User: The target is a beta-hydroxyacyl-ACP dehydratase from Verrucomicrobiota: MDRKLNRQEIEALMPHGDPFLFIDSAEIGIGSAKMKYKTRGDEFFFKGHFKNNPIFPATLMMEAVGQLGVLYLLASPDPAIEKPVDPKKIFFISSDNARCSRFCRPGETLDIELKVSRIRRPLFLFEGMSSVGGERASFVEKITLTFDYKS

The starting design is a 65-residue minibinder: PSFPEIALKSFSDLFDNGVHDAANIAQAIIELVKAGRAMGVSSDDIEDDIIEGYDEAEAAWLRRQ

The predicted pose of the binder on its target:
């Protein structure tokens, strides 16, 4: 039942693109999704975050969780998504109780899992967890997006 | 007014003034979340009231088209 997407398929669906797309592959189901992003070390933010100490920014882990939520709306077979969603009508509203517990360094893979809390137009609520090297790296208890269908 | 009434009125006013773009709707939702929190409404009730208010306002507006 899960839909598997490679980078090219994700790029075709998402409003995000390089250098601000942090999903290399994804599996999109009903009620859940997961994705991987393999850091290379040449990403623009590693030069400045931090000088001589490259660490994947925790705020961009949050961004990546949000991007997986956008991909869920655009790609999931979830029957709660009754019509095609318009990628231009998806907006961030809020996030609650975000915590970080492990750094992600160049060459490591960021793994993110999303669990749907509620989908009912105009709101999409979900939680997200990221892992690095099999260890929990971050958790966001609730992200709220708005969305609407294509006309 | 109660929070459900505030949410319904907010979306009704937007739609009645011809405002249907997603960005303005998102902004209205941001303001409703802030208002509900300031009124001490639970997070679940804020979400329910926004969803129901949006549905009701949209249905009423569509019937007038």

Where do they meet?

Expert: Binder helices 2 and 3 cover a nonpolar patch formed by target F91, I93, P122, L123 and L125. Helix 3 also pairs acidic side chains with target R118, R120, R121 and K142. All structures and binding effects here are computed, not measured.

User: What does E52D+E58K do?

Expert: On helix 3, E52 has no lasting contact, while E58 forms a salt bridge with target R121. Predicted binding is reduced, so the start remains the working design. D52 pairs with target R120 and K58 with D148, but these bridges apparently do not make up for the original one.

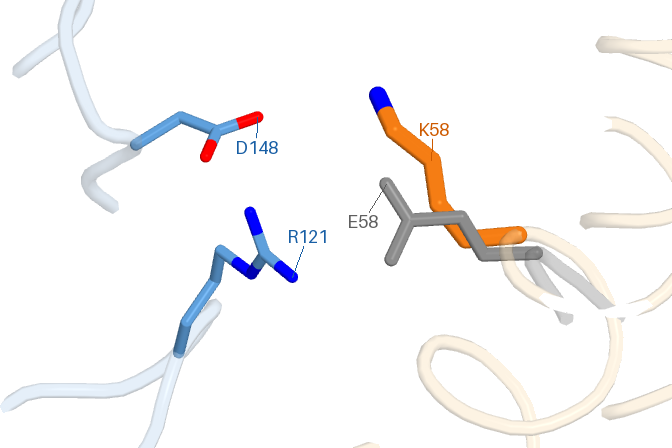
E58K is shown with the old side chain gray, the new one orange, and target R121 and D148 blue. These views use one predicted model apiece and draw its polar contacts as dashes; the text counts only contacts that most of the models share.

User: And D48Y+I51R?

Expert: D48 pairs with target R118, and I51 rests against R118, R120 and L123. Computed binding goes down. Binder D44 gains a bridge to target K142, but Y48 loses its partner and R51 sits beside both arginines, which probably repel it.

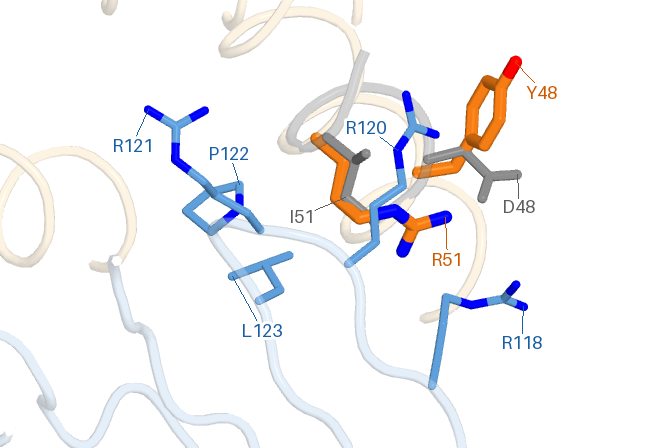
D48Y+I51R is shown with target R118, R120 and L123.

User: How does D49S+D55E fare?

Expert: On helix 3, D49 has no regular target partner, and D55 bridges to target R120. Predicted binding is improved, making this the working design. S49 stays uninvolved and E55 keeps the bridge, so the contacts do not explain the gain, though glutamate's longer reach may help.

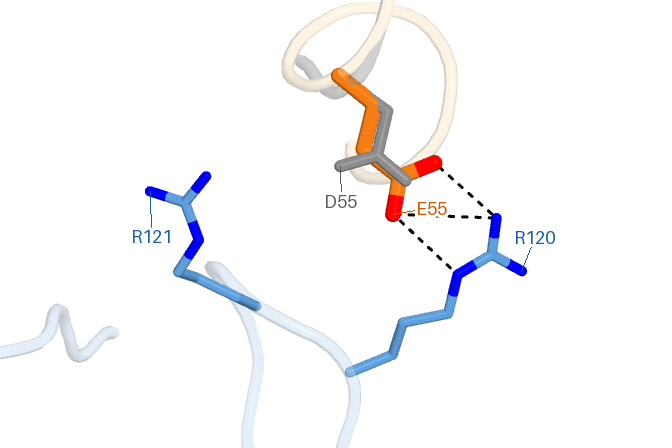
D55E appears beside target R120 and R121.

User: What about R37M+E52F?

Expert: R37 on helix 2 pairs with target D96, while E52 grazes R120. The candidate scores below the working design. Neither new residue holds a contact. Losing the charges or exposing nonpolar side chains could be responsible.

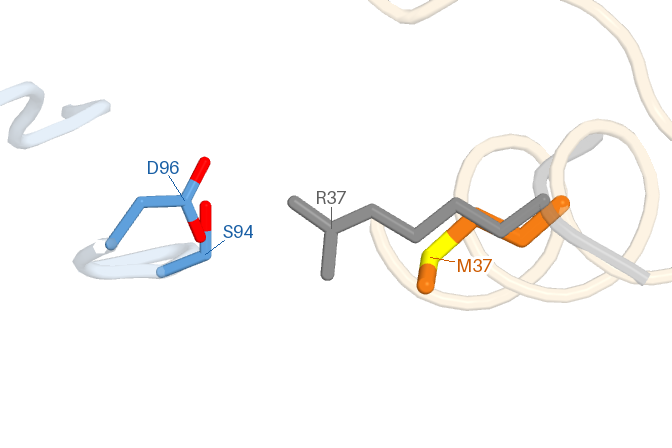
R37M is shown with target S94 and D96.

User: And I30L+R37G?

Expert: On helix 2, I30 lies against target I93, and R37 bridges to D96. Predicted binding is essentially unchanged, and the working design stays. L30 keeps the packing while G37 loses the bridge, suggesting that this bridge is dispensable and does not alone explain the previous result.

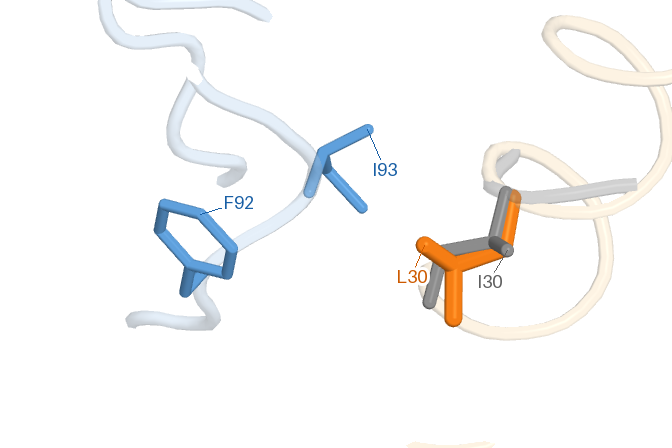
I30L appears with target F92 and I93.

User: What happens with A23P+I30M?

Expert: A23 touches target F91, and I30 touches I93. The candidate scores about level and is not kept. Both contacts persist. Proline may be tolerated because it sits early in helix 2, where it disrupts fewer backbone hydrogen bonds.

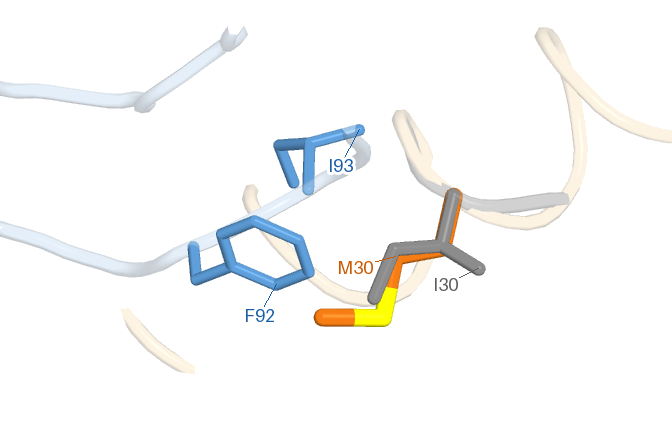
I30M is drawn with target F92 and I93.

User: And I50V+Y54I?

Expert: On helix 3, I50 meets target L123 and Y54 meets P122. Computed binding holds roughly steady, so neither replacement is adopted. Both smaller residues keep their partners, and binder E47 gains a bridge to target R118. The aromatic ring seems unnecessary for this packing.

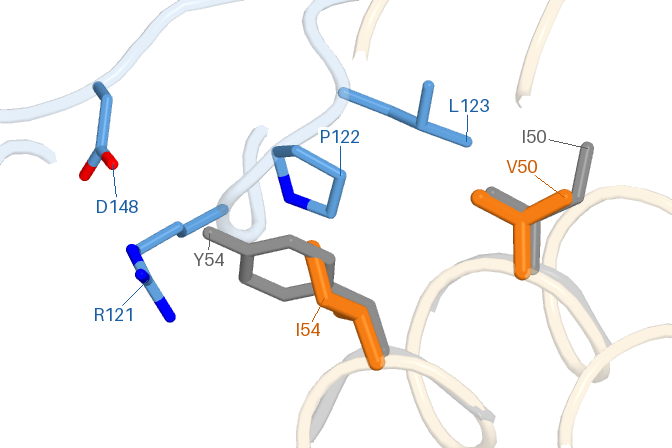
I50V+Y54I is shown with target P122 and L123.

User: What does I29Y+I51W do?

Expert: I29 on helix 2 nestles among target I93, P122, L123 and T146, while I51 contacts R118, R120 and L123. Predicted affinity decreases sharply. No reliable bound arrangement emerges, so new contacts cannot be assigned. One or both large rings probably overfill the available space.

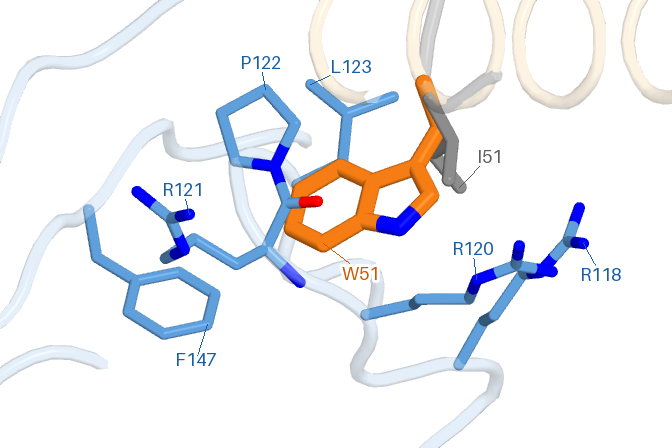
I51W, overlaid on the working design's pose, is shown with target R118, R120 and L123.

User: How about I51T+E55K?

Expert: I51 lies against target R118, R120 and L123, and E55 pairs with R120. The calculation disfavors this candidate. T51 no longer reaches R118, and K55 has no stable contact. The lost packing and charge pairing likely outweigh a new bridge from binder E47 to R118.

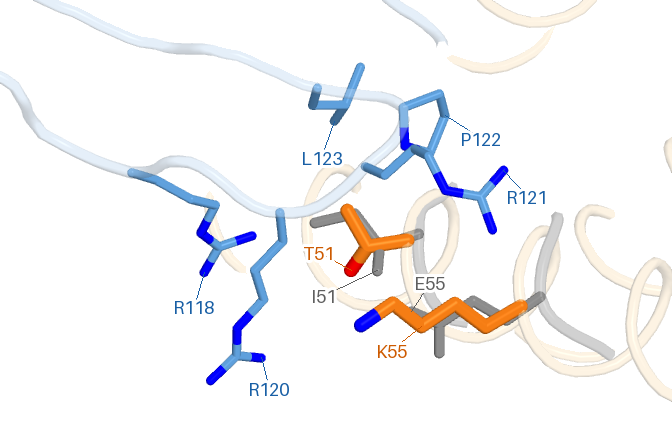
I51T+E55K appears with target R118, R120 and L123.

User: And A23E+R37K?

Expert: A23 contacts target F91, and R37 pairs with D96. Predicted binding is about unchanged, leaving the working design in place. E23 still meets F91, while K37 only brushes D96, again suggesting that this bridge contributes little.

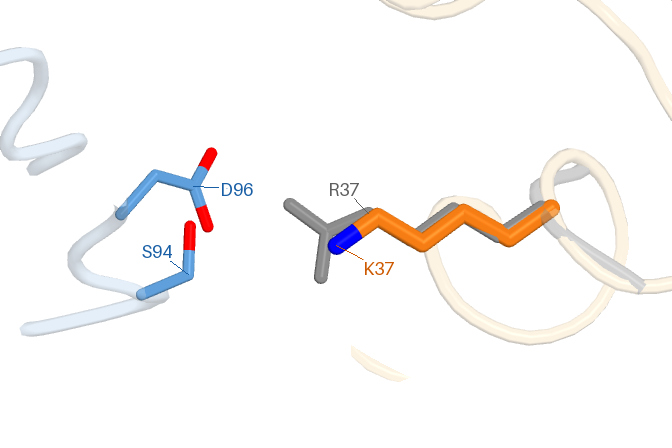
R37K is drawn with target S94 and D96.

User: What comes of I51V+E58S?

Expert: I51 touches target R118, R120 and L123, and E58 bridges to R121. Computed binding goes down. V51 loses R118 and S58 scarcely reaches R121, although binder Y54 gains a hydrogen bond to target D148. Either shortened side chain could account for the drop.

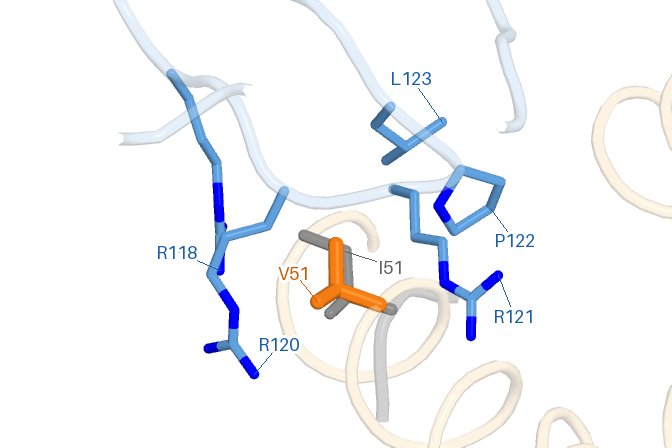
I51V is shown with target R118, R120 and L123.

User: And D44H+Y54D?

Expert: On helix 3, D44 has no persistent contact, and Y54 rests on target P122. The candidate scores about the same and is set aside. H44 skims target R118, and D54 skims R121 and P122. Binder I51 loses its packing with R118, while E47 gains a bridge to it, perhaps compensating.

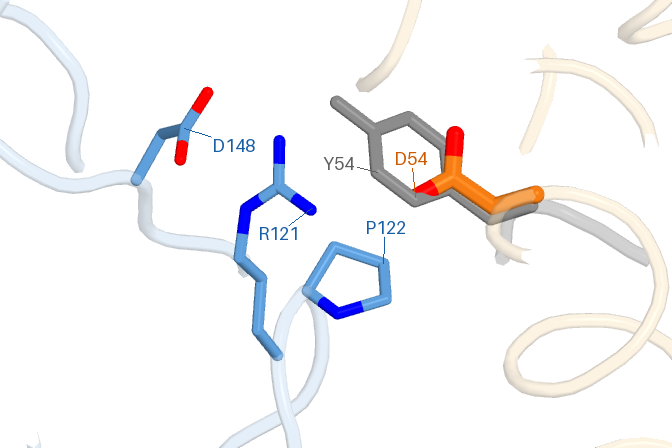
Y54D appears with target R121, P122 and D148.

User: What about A26L+I50V?

Expert: A26 on helix 2 faces target F91, and I50 touches L123. Predicted affinity decreases. L26 still meets F91, V50 touches P122 and L123, and binder Y54 adds contacts with R121 and D148. However, binder A22 and A23 lose F91, and I30 loses I93. Since I50V is tolerated in another pair, leucine probably props helix 2 away.

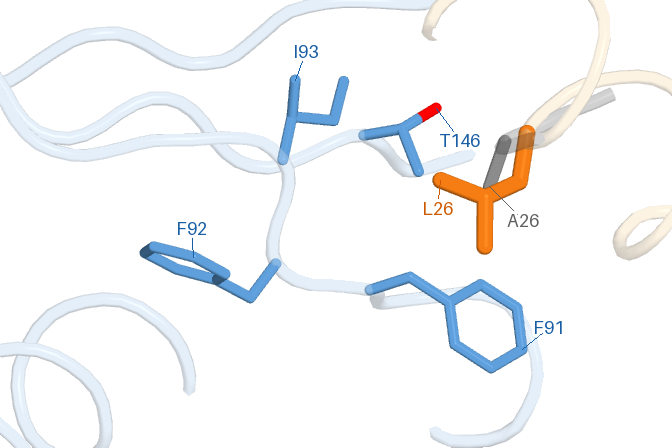
A26L is shown with target F91, I93 and T146.

User: How does I29V+S43E fare?

Expert: I29 contacts target I93, P122, L123 and T146, while S43 on helix 3 hydrogen-bonds to K142. Computed binding goes up, and both replacements join the working design. E43 forms a salt bridge with K142, despite lying near the target's acidic D96. V29 gives up P122, which binder I25 and I50 now touch, and binder R37 comes near the like-charged K142. The new bridge, resettled packing or both may explain the gain.

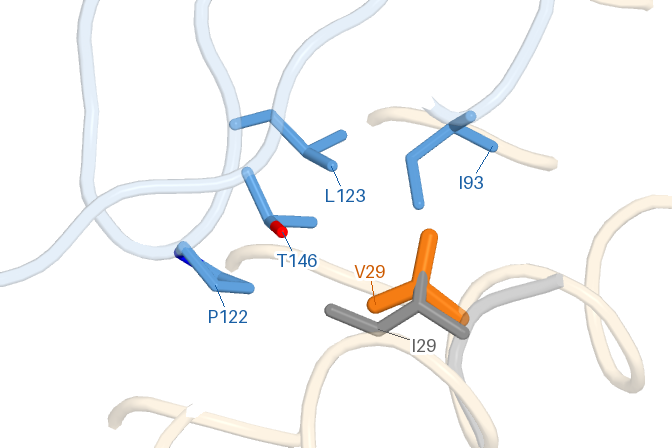
I29V is drawn with target I93, P122, L123 and T146.

User: And D48K+I50A?

Expert: D48 pairs with target R118, and I50 covers P122 and L123. Predicted binding is reduced. Both new residues make only glancing contact with those partners, so the cost plausibly comes from losing a salt bridge, nonpolar packing or both.

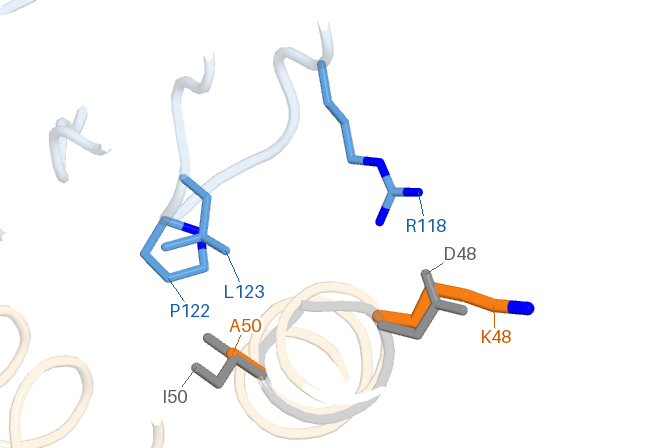
D48K+I50A appears with target R118, P122 and L123.

User: What does A23V+A26I do?

Expert: Both alanines sit against target F91. The candidate scores far below the working design. I26 keeps F91, but binder A22 and V23 lose it, I25 loses P122, and V29 loses L123, while Y54 gains a hydrogen bond to D148. Because position 23 accepts proline and glutamate, bulk at 26 is the likelier cause.

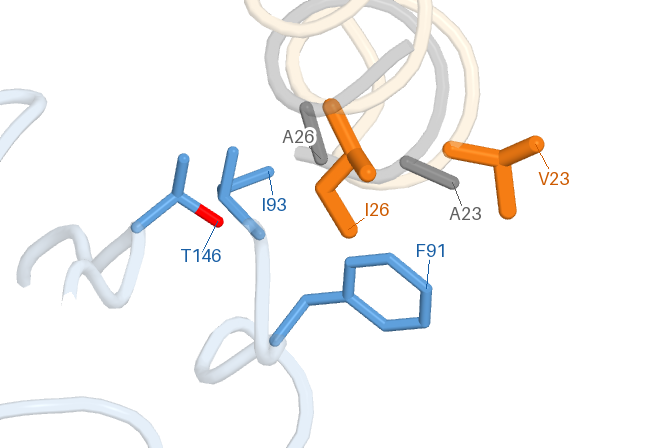
A23V+A26I is shown with target F91, I93 and T146.

User: And F15Y+I30H?

Expert: F15 on helix 1 makes no sustained target contact, and I30 touches target I93. Predicted affinity increases, and this becomes the working design. Y15 stays off the interface, H30 keeps I93, and binder Y54 gains hydrogen bonds to target R121 and D148. A subtle repositioning may help, but neither replacement can be credited alone.

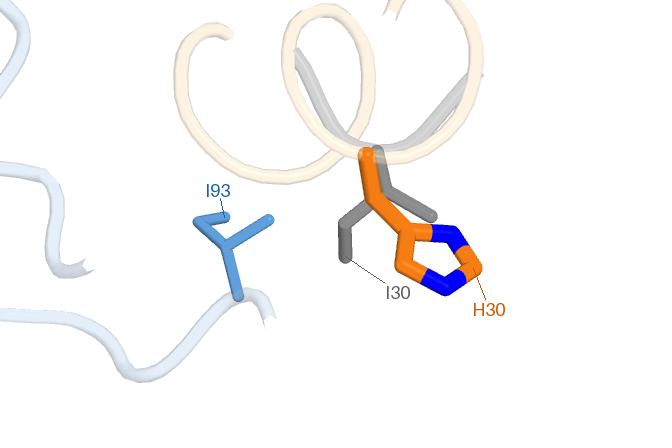
I30H appears beside target I93.

User: What about E55K+E58W?

Expert: E55 and E58 pair with target R120 and R121, respectively. The candidate is disfavored by the calculation. K55 puts positive charge near R120, W58 hardly meets R121, and binder Y54 loses its hydrogen bond to R121. This basic edge appears to prefer acidic partners.

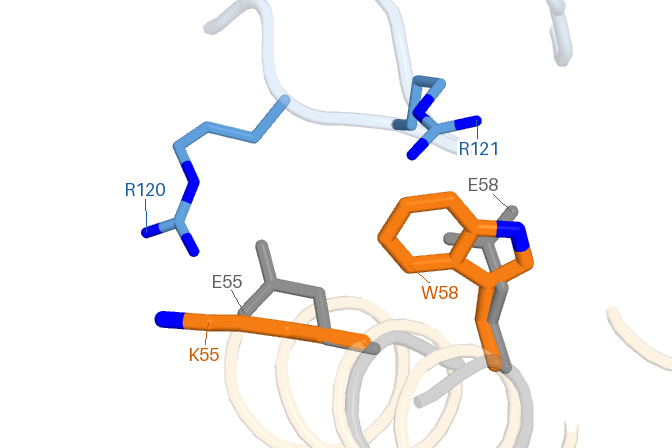
E55K+E58W is drawn with target R120 and R121.

User: Which design comes out best overall?

Expert: The one carrying F15Y+I29V+I30H+S43E+D49S+D55E scores far above the start, with a confidently predicted interface: PSFPEIALKSFSDLYDNGVHDAANIAQAVHELVKAGRAMGVSEDDIEDSIIEGYEEAEAAWLRRQ

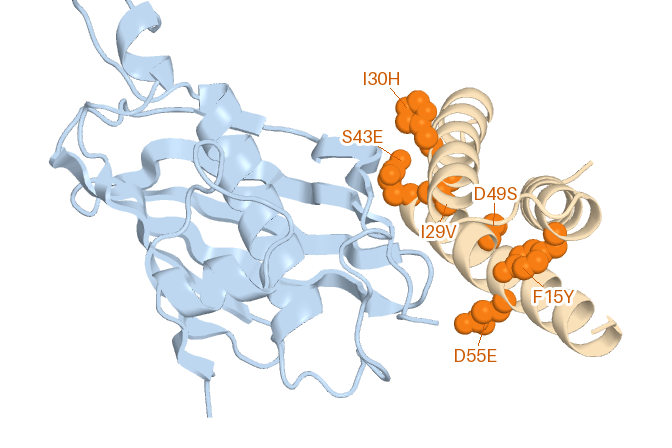
The whole complex shows the target in pale blue and the binder in pale orange, with side chains that differ from the start as orange spheres.

User: What does this target want from a binder?

Expert: The predictions favor a closely fitted nonpolar center bordered by acids, though paired replacements leave individual roles inferred. On helix 2, that means a small alanine at 26 against target F91 and a compact aliphatic residue at 29 against I93 and L123. On helix 3, it means isoleucine or valine at 50, and isoleucine at 51 to span target L123, R118 and R120.

Binder E43 and E47 suit target K142, while D48, E55 and E58 suit R118, R120 and R121, respectively. Binder positions 23, 30, 37 and 54 are more permissive, although the best design has histidine at 30 and uses Y54 for hydrogen bonds. The predictions argue against bulk at 26, large rings at 29 and 51 together, shorter side chains at 51, and positive charge at 48, 51, 55 or 58.